Target, a PIR superfamily protein from Erwinia: MQNDDSKRCLNISPVKEVSACLHSSEMEKKREYNNAYTAFIKNINLNKKDFINYDDVINGISKAKEFYDGYIRNECFAFASQLIKDSPAYQGIYSQCMINFYRQRIDFYKTYDFE

Starting binder, a nanobody: QVQLVESGGGLVQAGGSLRLSCTASGRIRRPFLMAWFRQAPGKEREFLATVLVALNLTYYMDSVKGRFTISRDKGKNTVYLQMDSLKPEDTAVYYCTAQDASDDEVNYWGQGTQVTVSS

A model of the two together, with the target as the first chain:
């Protein structure tokens, strides 16, 4: 539940400044997320011969990312929609929500070990 | 106008507990962020914990994680800080703050409540 990626943004200050900080953190976390996915796929490809069902593994992981991206956008949209659309507070909630989901998936990509 | 009033401070022995309350005198229509800070004499104000209301998510600084718990009264604009395993270095004035998302320029601050932890 707690993460360090955004704690410097969560000091009390104008909502606009908190939200801008969170948006910058979201963009950086999104880059880390895409890089972690790419590295995960690269590792599978480097060890292709170790997989009995390589095609199913790669297709499943690729499809899982597609669905995860859609899932988190919709969920974070829903939570942000408790606020006035396009307001700084709306954007801040959306960004923090996305940061949390990216962090969780990065951790999965970096720690899962295929046998 | 909304005013935040902290209560529950006082003198406590090391290892003890206190529960701080922060009560709004008026309505915060759309709370965005509610948080606790503290300031010891001669030191900068220190962020401690926050709740992002719309996500119902809490965040803590490492110095208090596991010892302090921020919480809210559901449906009310009241925030609490449960402080356990208190240490002399926790001695400070504790402030609560809130941001109202219906007016994104408004940060409310309380006057503070003194917490003194004796050895």
């Amino acid at each position: 539940m707690q993460n360090d990626d955004s704690k410097r943004c969560l000091n009390i200050s104008p909502v606009k400044e908190v939200s801008a900080c969170l948006h910058s953190s979201e963009m950086e976390k999104k880059r880390e997320y895409n890089n972690a996915y790419t590295a995960f796929i690269k590792n599978i490809n480097l060890n292709k011969k170790d997989f009995i069902n390589y095609d199913d593994v790669i297709n499943g992981i690729s499809k899982a990312k597609e669905f995860y991206d859609g899932y988190i956008r919709n969920e974070c949209f829903a939570f942000a929609s408790q606020l006035i659309k396009d307001s700084p507070a709306y954007q801040g909630i959306y960004s923090q929500c996305m940061i949390n989901f990216y962090r969780q998936r990065i951790d999965f990509y970096k720690t899962y070990d295929f046998e | 106008q909304v005013q935040l009033v902290e209560s529950g401070g006082g003198l406590v022995q090391a290892g003890g507990s206190l529960r701080l309350s922060c009560t709004a005198s008026g309505r915060i229509r759309r709370p965005f962020l509610m948080a606790w800070f503290r300031q010891a004499p001669g030191k900068e104000r220190e962020f401690l914990a926050t709740v992002l209301v719309a996500l119902n998510l809490t965040y803590y600084m490492d110095s208090v994680k596991g010892r302090f718990t921020i919480s809210r009264d559901k449906g009310k604009n009241t925030v609490y800080l449960q402080m356990d395993s208190l240490k002399p270095e926790d001695t400070a004035v504790y402030y609560c703050t809130a941001q109202d998302a219906s007016d994104d320029e408004v940060n409310y601050w309380g006057q503070g409540t003194q917490v003194t932890v004796s050895s």

The site is mostly helical. Target Leu10, Val15, Val18, Phe79, Ala89 and Ile93 offer nonpolar surface, with polar Gln82, Gln96 and Asn100 and a loop from Asn11 to Pro14 nearby. Residues are numbered sequentially along each chain, without an antibody scheme. Nothing here is measured: all structures and outcomes are computed. Each round edits the parent, meaning the best design so far.

Q: True or false: L52R is predicted to cost the binder some of its binding.

A: True, and the predicted loss is large. Binder Leu52, in CDR2, rests against target Ile93 and Gln96, whereas the arginine variant cannot be placed reliably. A long, charged side chain probably suits this partly nonpolar spot poorly. The starting design remains the parent.

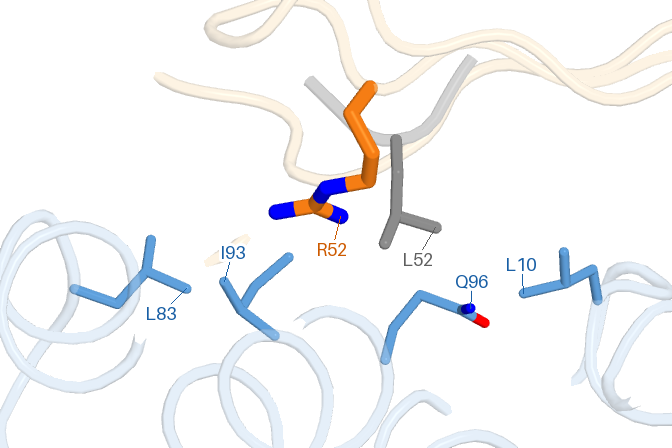
L52R laid onto the parent's pose near target Leu10, Leu83, Ile93 and Gln96, with the old side chain gray, the new one orange and target residues blue. Throughout, dashed lines are the polar contacts of just the one model drawn; the text follows the consensus of the predictions, so the two can differ.

Q: Sort A54Q/L57Q/Q99L into one of three predicted bins: stronger binder, weaker binder, or no change.

A: Stronger binder, as modelled, and it becomes the parent. In CDR2, Gln54 keeps alanine's backbone hydrogen bond to target Gln82 and its contact with Ile93, and adds packing against Gln82 and Leu83. Position 57 leaves target Met1 to meet Gln96 and hydrogen-bond to Asn100, while binder Tyr59 stops packing against Gln96. In CDR3, Leu99 keeps target Val15 but gives up glutamine's contact with Ile12 and its bond to the Ser13 backbone. The edits arrive together, so none can take the credit alone.

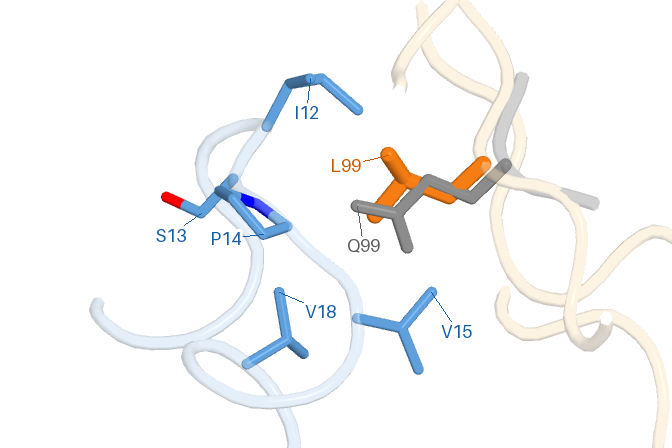
Q99L beside target Ile12, Ser13, Pro14, Val15 and Val18.

Q: Would L52F/L55H/L99K be expected to bind better or worse than the parent?

A: Far worse in the prediction, so the parent stays. Binder Leu52 meets target Ile93 and Gln96, Leu55 nestles among Phe79, Ile93, Gln96 and Cys97, and Leu99 touches Val15. The variant has no dependable placement. Extra bulk, polarity or charge could each be responsible.

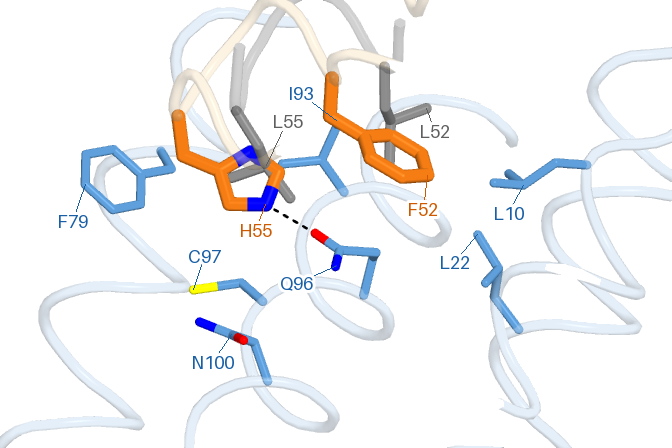
L52F and L55H near target Phe79, Ile93, Gln96 and Cys97.

Q: Is L52N predicted to weaken or strengthen the association?

A: It weakens the modelled association greatly and is dropped. Leucine's contacts with target Ile93 and Gln96 give way to an uncertain pose. Asparagine is close to leucine in size, so this result and L52R together suggest that the position needs nonpolar character.

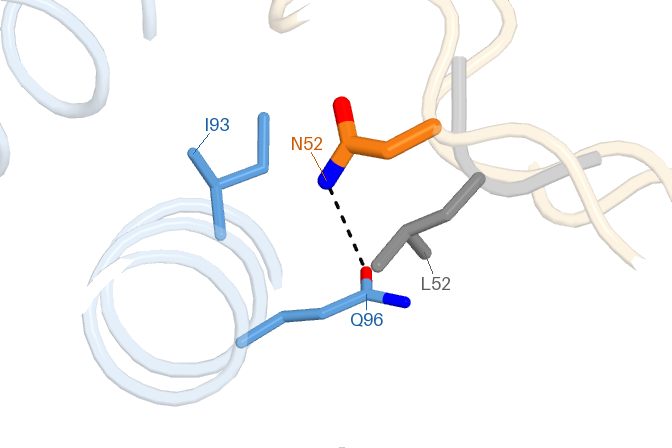
L52N beside target Ile93 and Gln96.

Q: True or false: F32N would cost the binder some predicted binding.

A: True, a great deal of it, and the parent stands. Binder Phe32, in CDR1, bridges target Val15 and Val18 on one side and Ala89 and Ile93 on the other. No trustworthy complex emerges with asparagine, which is probably too small and polar to cover this hydrophobic patch.

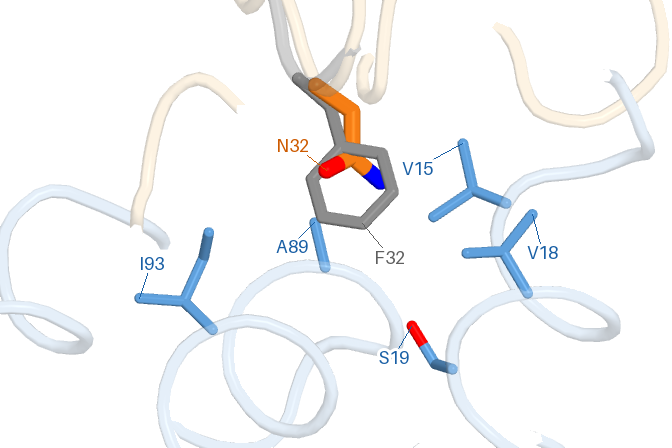
F32N laid onto the parent's pose near target Val15, Val18, Ala89 and Ile93.

Q: Where does S102M fall in the prediction: stronger, weaker, or no change?

A: Stronger predicted binder, and the edit is carried forward. Binder Ser102, in CDR3, makes no lasting contact, but methionine reaches target Ile84. Binder Asn107 also gains a hydrogen bond to target Ser13. The longer, nonpolar side chain plausibly helps by covering hydrophobic surface that serine leaves unused.

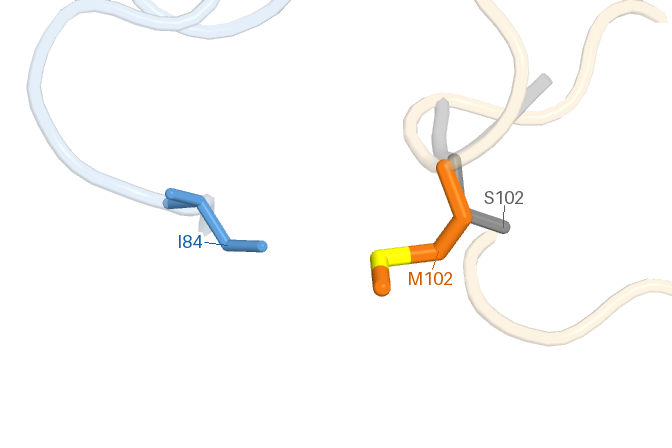
S102M beside target Ile84.

Q: Would A101K be predicted to bind better or worse than the parent?

A: Far worse, as computed, and it is set aside. Binder Ala101, in CDR3, sits against target Leu83, while the lysine variant finds no convincing pose. Lysine may be too large for the space, and its charge has little to gain from a leucine.

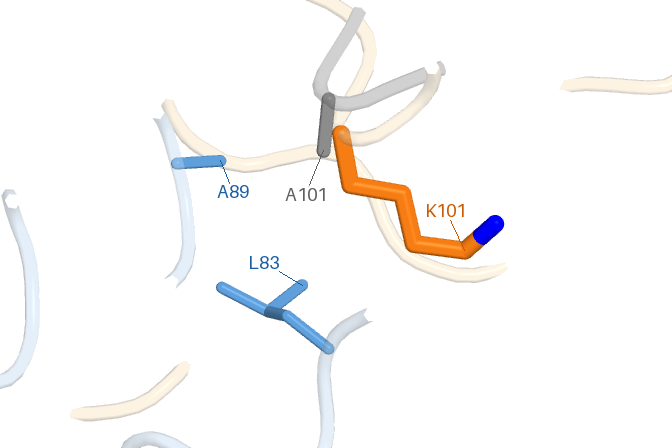
A101K near target Leu83 and Ala89.

Q: Does F32M weaken or strengthen the modelled association?

A: It weakens the predicted association sharply, so Phe32 stays. Methionine keeps target Ala89 and Ile93 and adds Gly92, but lets go of Val15 and Val18. Binder Leu33, Leu52 and Gln57 lose target Leu10, Ile93 and Gln96 respectively, although binder Tyr59 picks up Gln96 and a hydrogen bond to Asn100. Hydrophobicity alone seems insufficient here, and the broad ring may be what spans both sides of the patch.

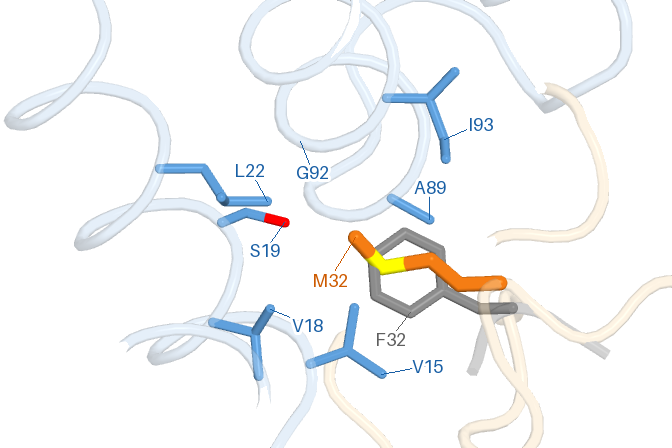
F32M among target Val15, Val18, Ala89, Gly92 and Ile93.

Q: True or false: D104K is expected to cost the binder some binding.

A: True; predicted binding falls steeply, and the edit is discarded. Binder Asp104, in CDR3, lies against target Val15 and Pro88 and forms a backbone-to-backbone hydrogen bond with Lys16. Lysine holds no consistent contact. Binder Gln57, Met102 and Glu105 also lose target Gln96, Ile84 and Lys16 respectively. A positive charge near target Lys16 may push the loop away.

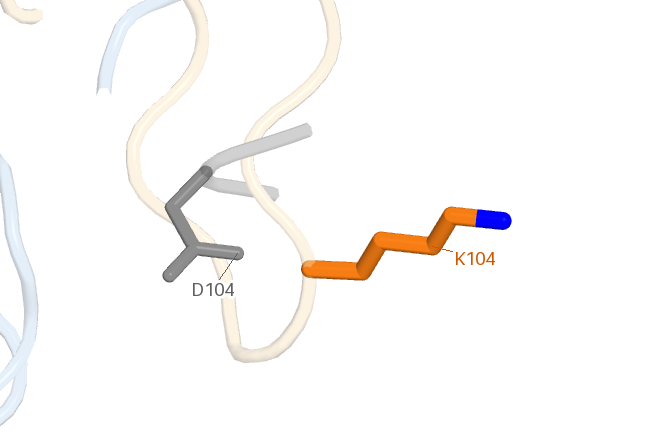
D104K with the parent laid onto the new pose, and no target residue close enough to draw.

Q: Sort F32K/L55I/Y59I by predicted effect: stronger, weaker, or no change.

A: Much weaker predicted binder, leaving the parent in place. Binder Phe32 and Leu55 normally cover the nonpolar surface around target Ile93, and Tyr59, in CDR2, now touches target Gln2 and Lys7 and hydrogen-bonds to the latter. The variant's pose is unreliable. Losing Phe32 could be enough, given the earlier rounds, but the effects cannot be separated.

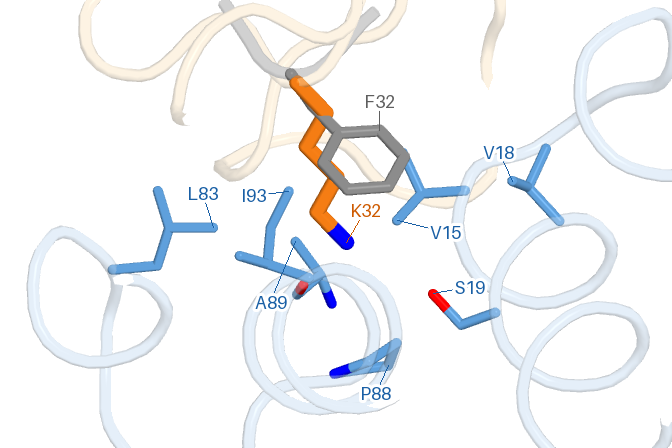
F32K laid onto the parent's pose near target Val15, Val18, Ala89 and Ile93.

Q: Would L99M be expected to bind better or worse than the parent?

A: Neither; it is predicted to bind about the same, and Leu99 is kept. In this parent, leucine lies along target Ser13, Pro14 and Val15. Methionine only grazes Val18, and binder Asn107 loses its bond to target Ser13. The contacts do not explain why so little changes.

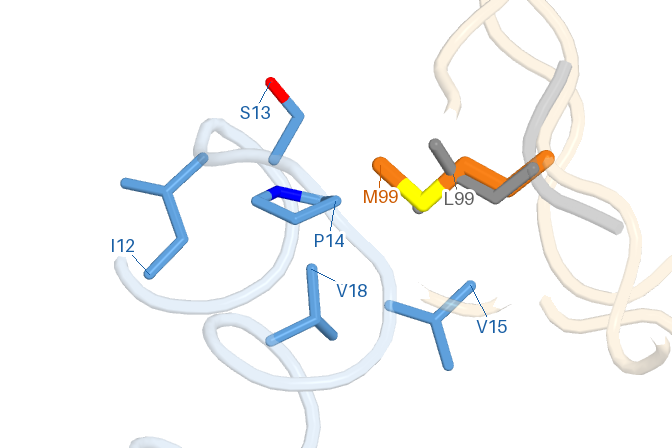
L99M near target Ser13, Pro14, Val15 and Val18.

Q: Is L55T predicted to weaken or strengthen the association?

A: It weakens the computed association severely and is not kept. Threonine still touches target Phe79 and hydrogen-bonds to Gln96, but loses leucine's packing against Ile93, Gln96 and Cys97. Binder Ala101 and Glu105 also part from target Leu83 and Lys16. A new hydrogen bond apparently cannot make up for a poorly filled hydrophobic pocket.

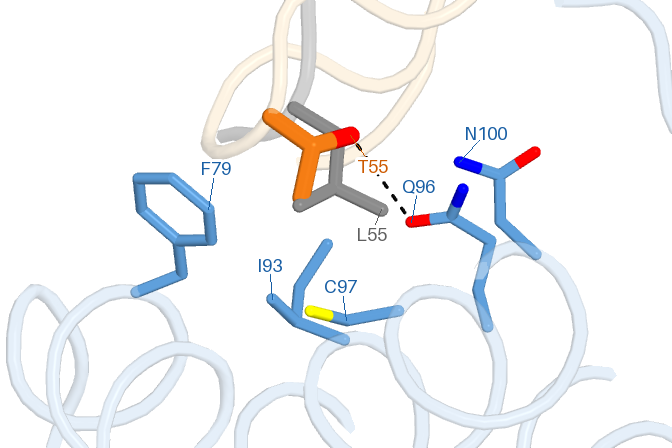
L55T among target Phe79, Ile93, Gln96 and Cys97.

Q: True or false: Q54R would cost the binder some predicted binding.

A: True, and heavily, so Gln54 remains. Glutamine fits against target Gln82, Leu83 and Ile93, with a backbone hydrogen bond to Gln82. The arginine variant cannot be positioned with confidence. Its length and charge may be hard to accommodate beside those nonpolar residues.

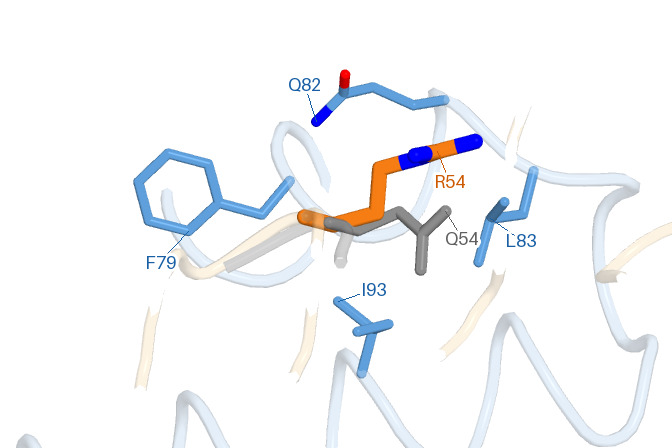
Q54R near target Phe79, Gln82, Leu83 and Ile93.

Q: Into which predicted bin does N107T go: stronger, weaker, or no change?

A: Stronger binder in the prediction, and it becomes the parent. At this CDR3 position, asparagine and threonine both touch target Ser13 and hydrogen-bond to it, so the contacts do not explain the gain. Threonine's branched side chain might steady the binder loop, but that is conjecture.

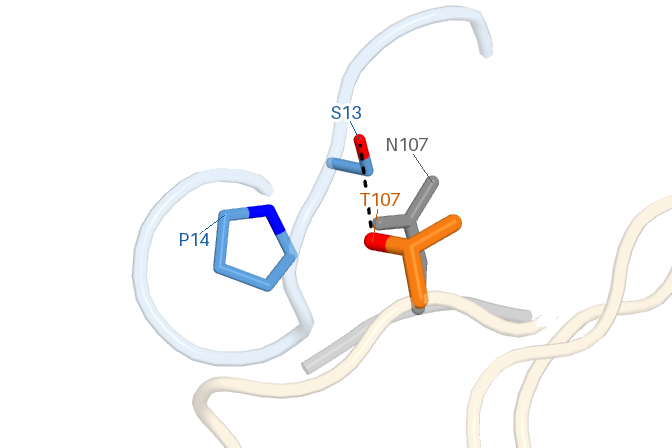
N107T beside target Ser13 and Pro14.

Q: Would A101I be predicted to bind better or worse than the parent?

A: Far worse, as modelled, so Ala101 stays. Alanine touches target Leu83, whereas isoleucine yields no credible pose. Since a nonpolar replacement fares as poorly as lysine, limited room is a likelier explanation than charge alone.

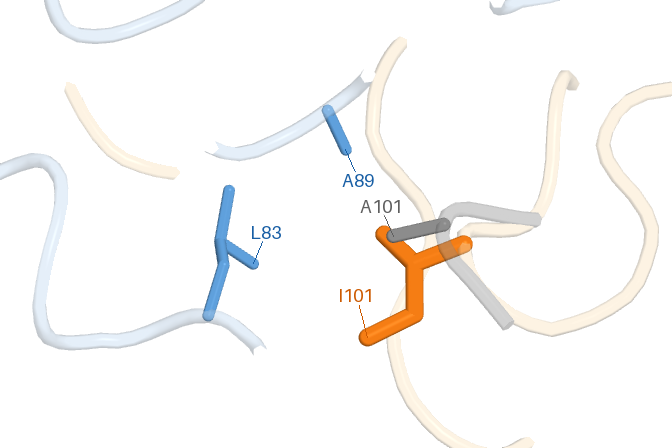
A101I near target Leu83 and Ala89.

Q: Does Q54Y weaken or strengthen the predicted association?

A: It weakens the predicted association, though less than Q54R does, and is dropped. Tyrosine keeps contact with target Gln82, Leu83 and Ile93 but loses the backbone hydrogen bond to Gln82. Binder Gln57 and Ala101 lose target Gln96 and Leu83, despite a new salt bridge from binder Asp62 to target Lys7. The bulky ring may shift CDR2 out of position.

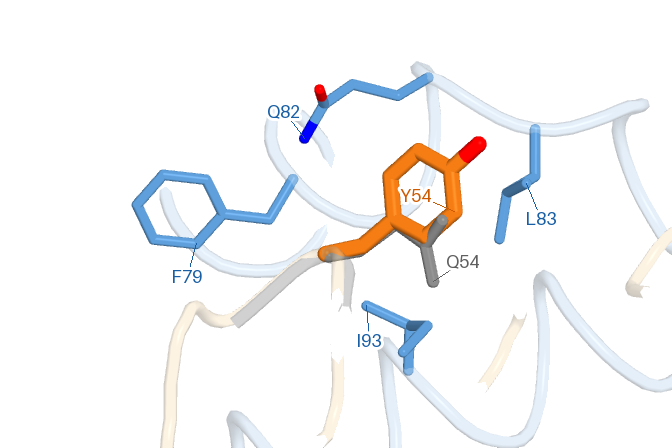
Q54Y near target Phe79, Gln82, Leu83 and Ile93.

The best design carries A54Q/L57Q/Q99L/S102M/N107T. It is predicted to bind far better than the starting nanobody, with moderate confidence in the modelled interface.

Final binder: QVQLVESGGGLVQAGGSLRLSCTASGRIRRPFLMAWFRQAPGKEREFLATVLVQLNQTYYMDSVKGRFTISRDKGKNTVYLQMDSLKPEDTAVYYCTALDAMDDEVTYWGQGTQVTVSS

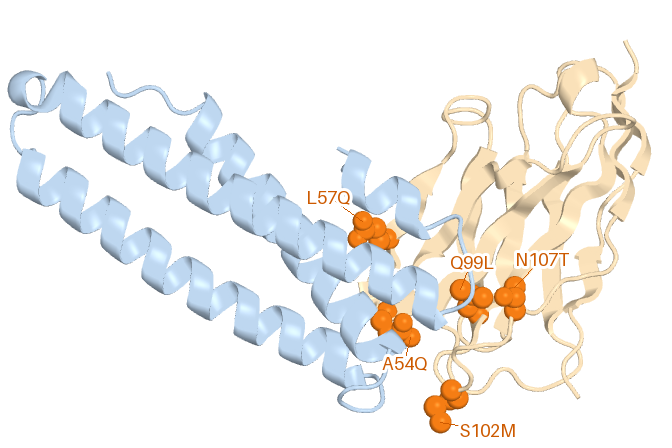
The whole final complex, with the target pale blue, the binder pale orange and side chains that differ from the start as orange spheres.

The predictions favor a hydrophobic core around target Ile93: an aromatic ring at binder position 32 that also reaches target Val15 and Val18, and leucines at 52 and 55, the latter meeting target Phe79 and Cys97. Beside target Leu83, they favor a small residue at binder position 101 and glutamine over arginine or tyrosine at 54.

Around that core, the favored binder has Met102 reaching target Ile84, Thr107 bonding to target Ser13, and Asp104 and Glu105 beside target Lys16, with Glu105 forming a salt bridge. Binder Gln57 bonds to target Asn100, though its own contribution is untested, and position 99 accepts leucine or methionine. The predictions argue against polar replacements in the core, methionine at 32, added bulk at 101, and positive charge at 52, 54, 101 or 104.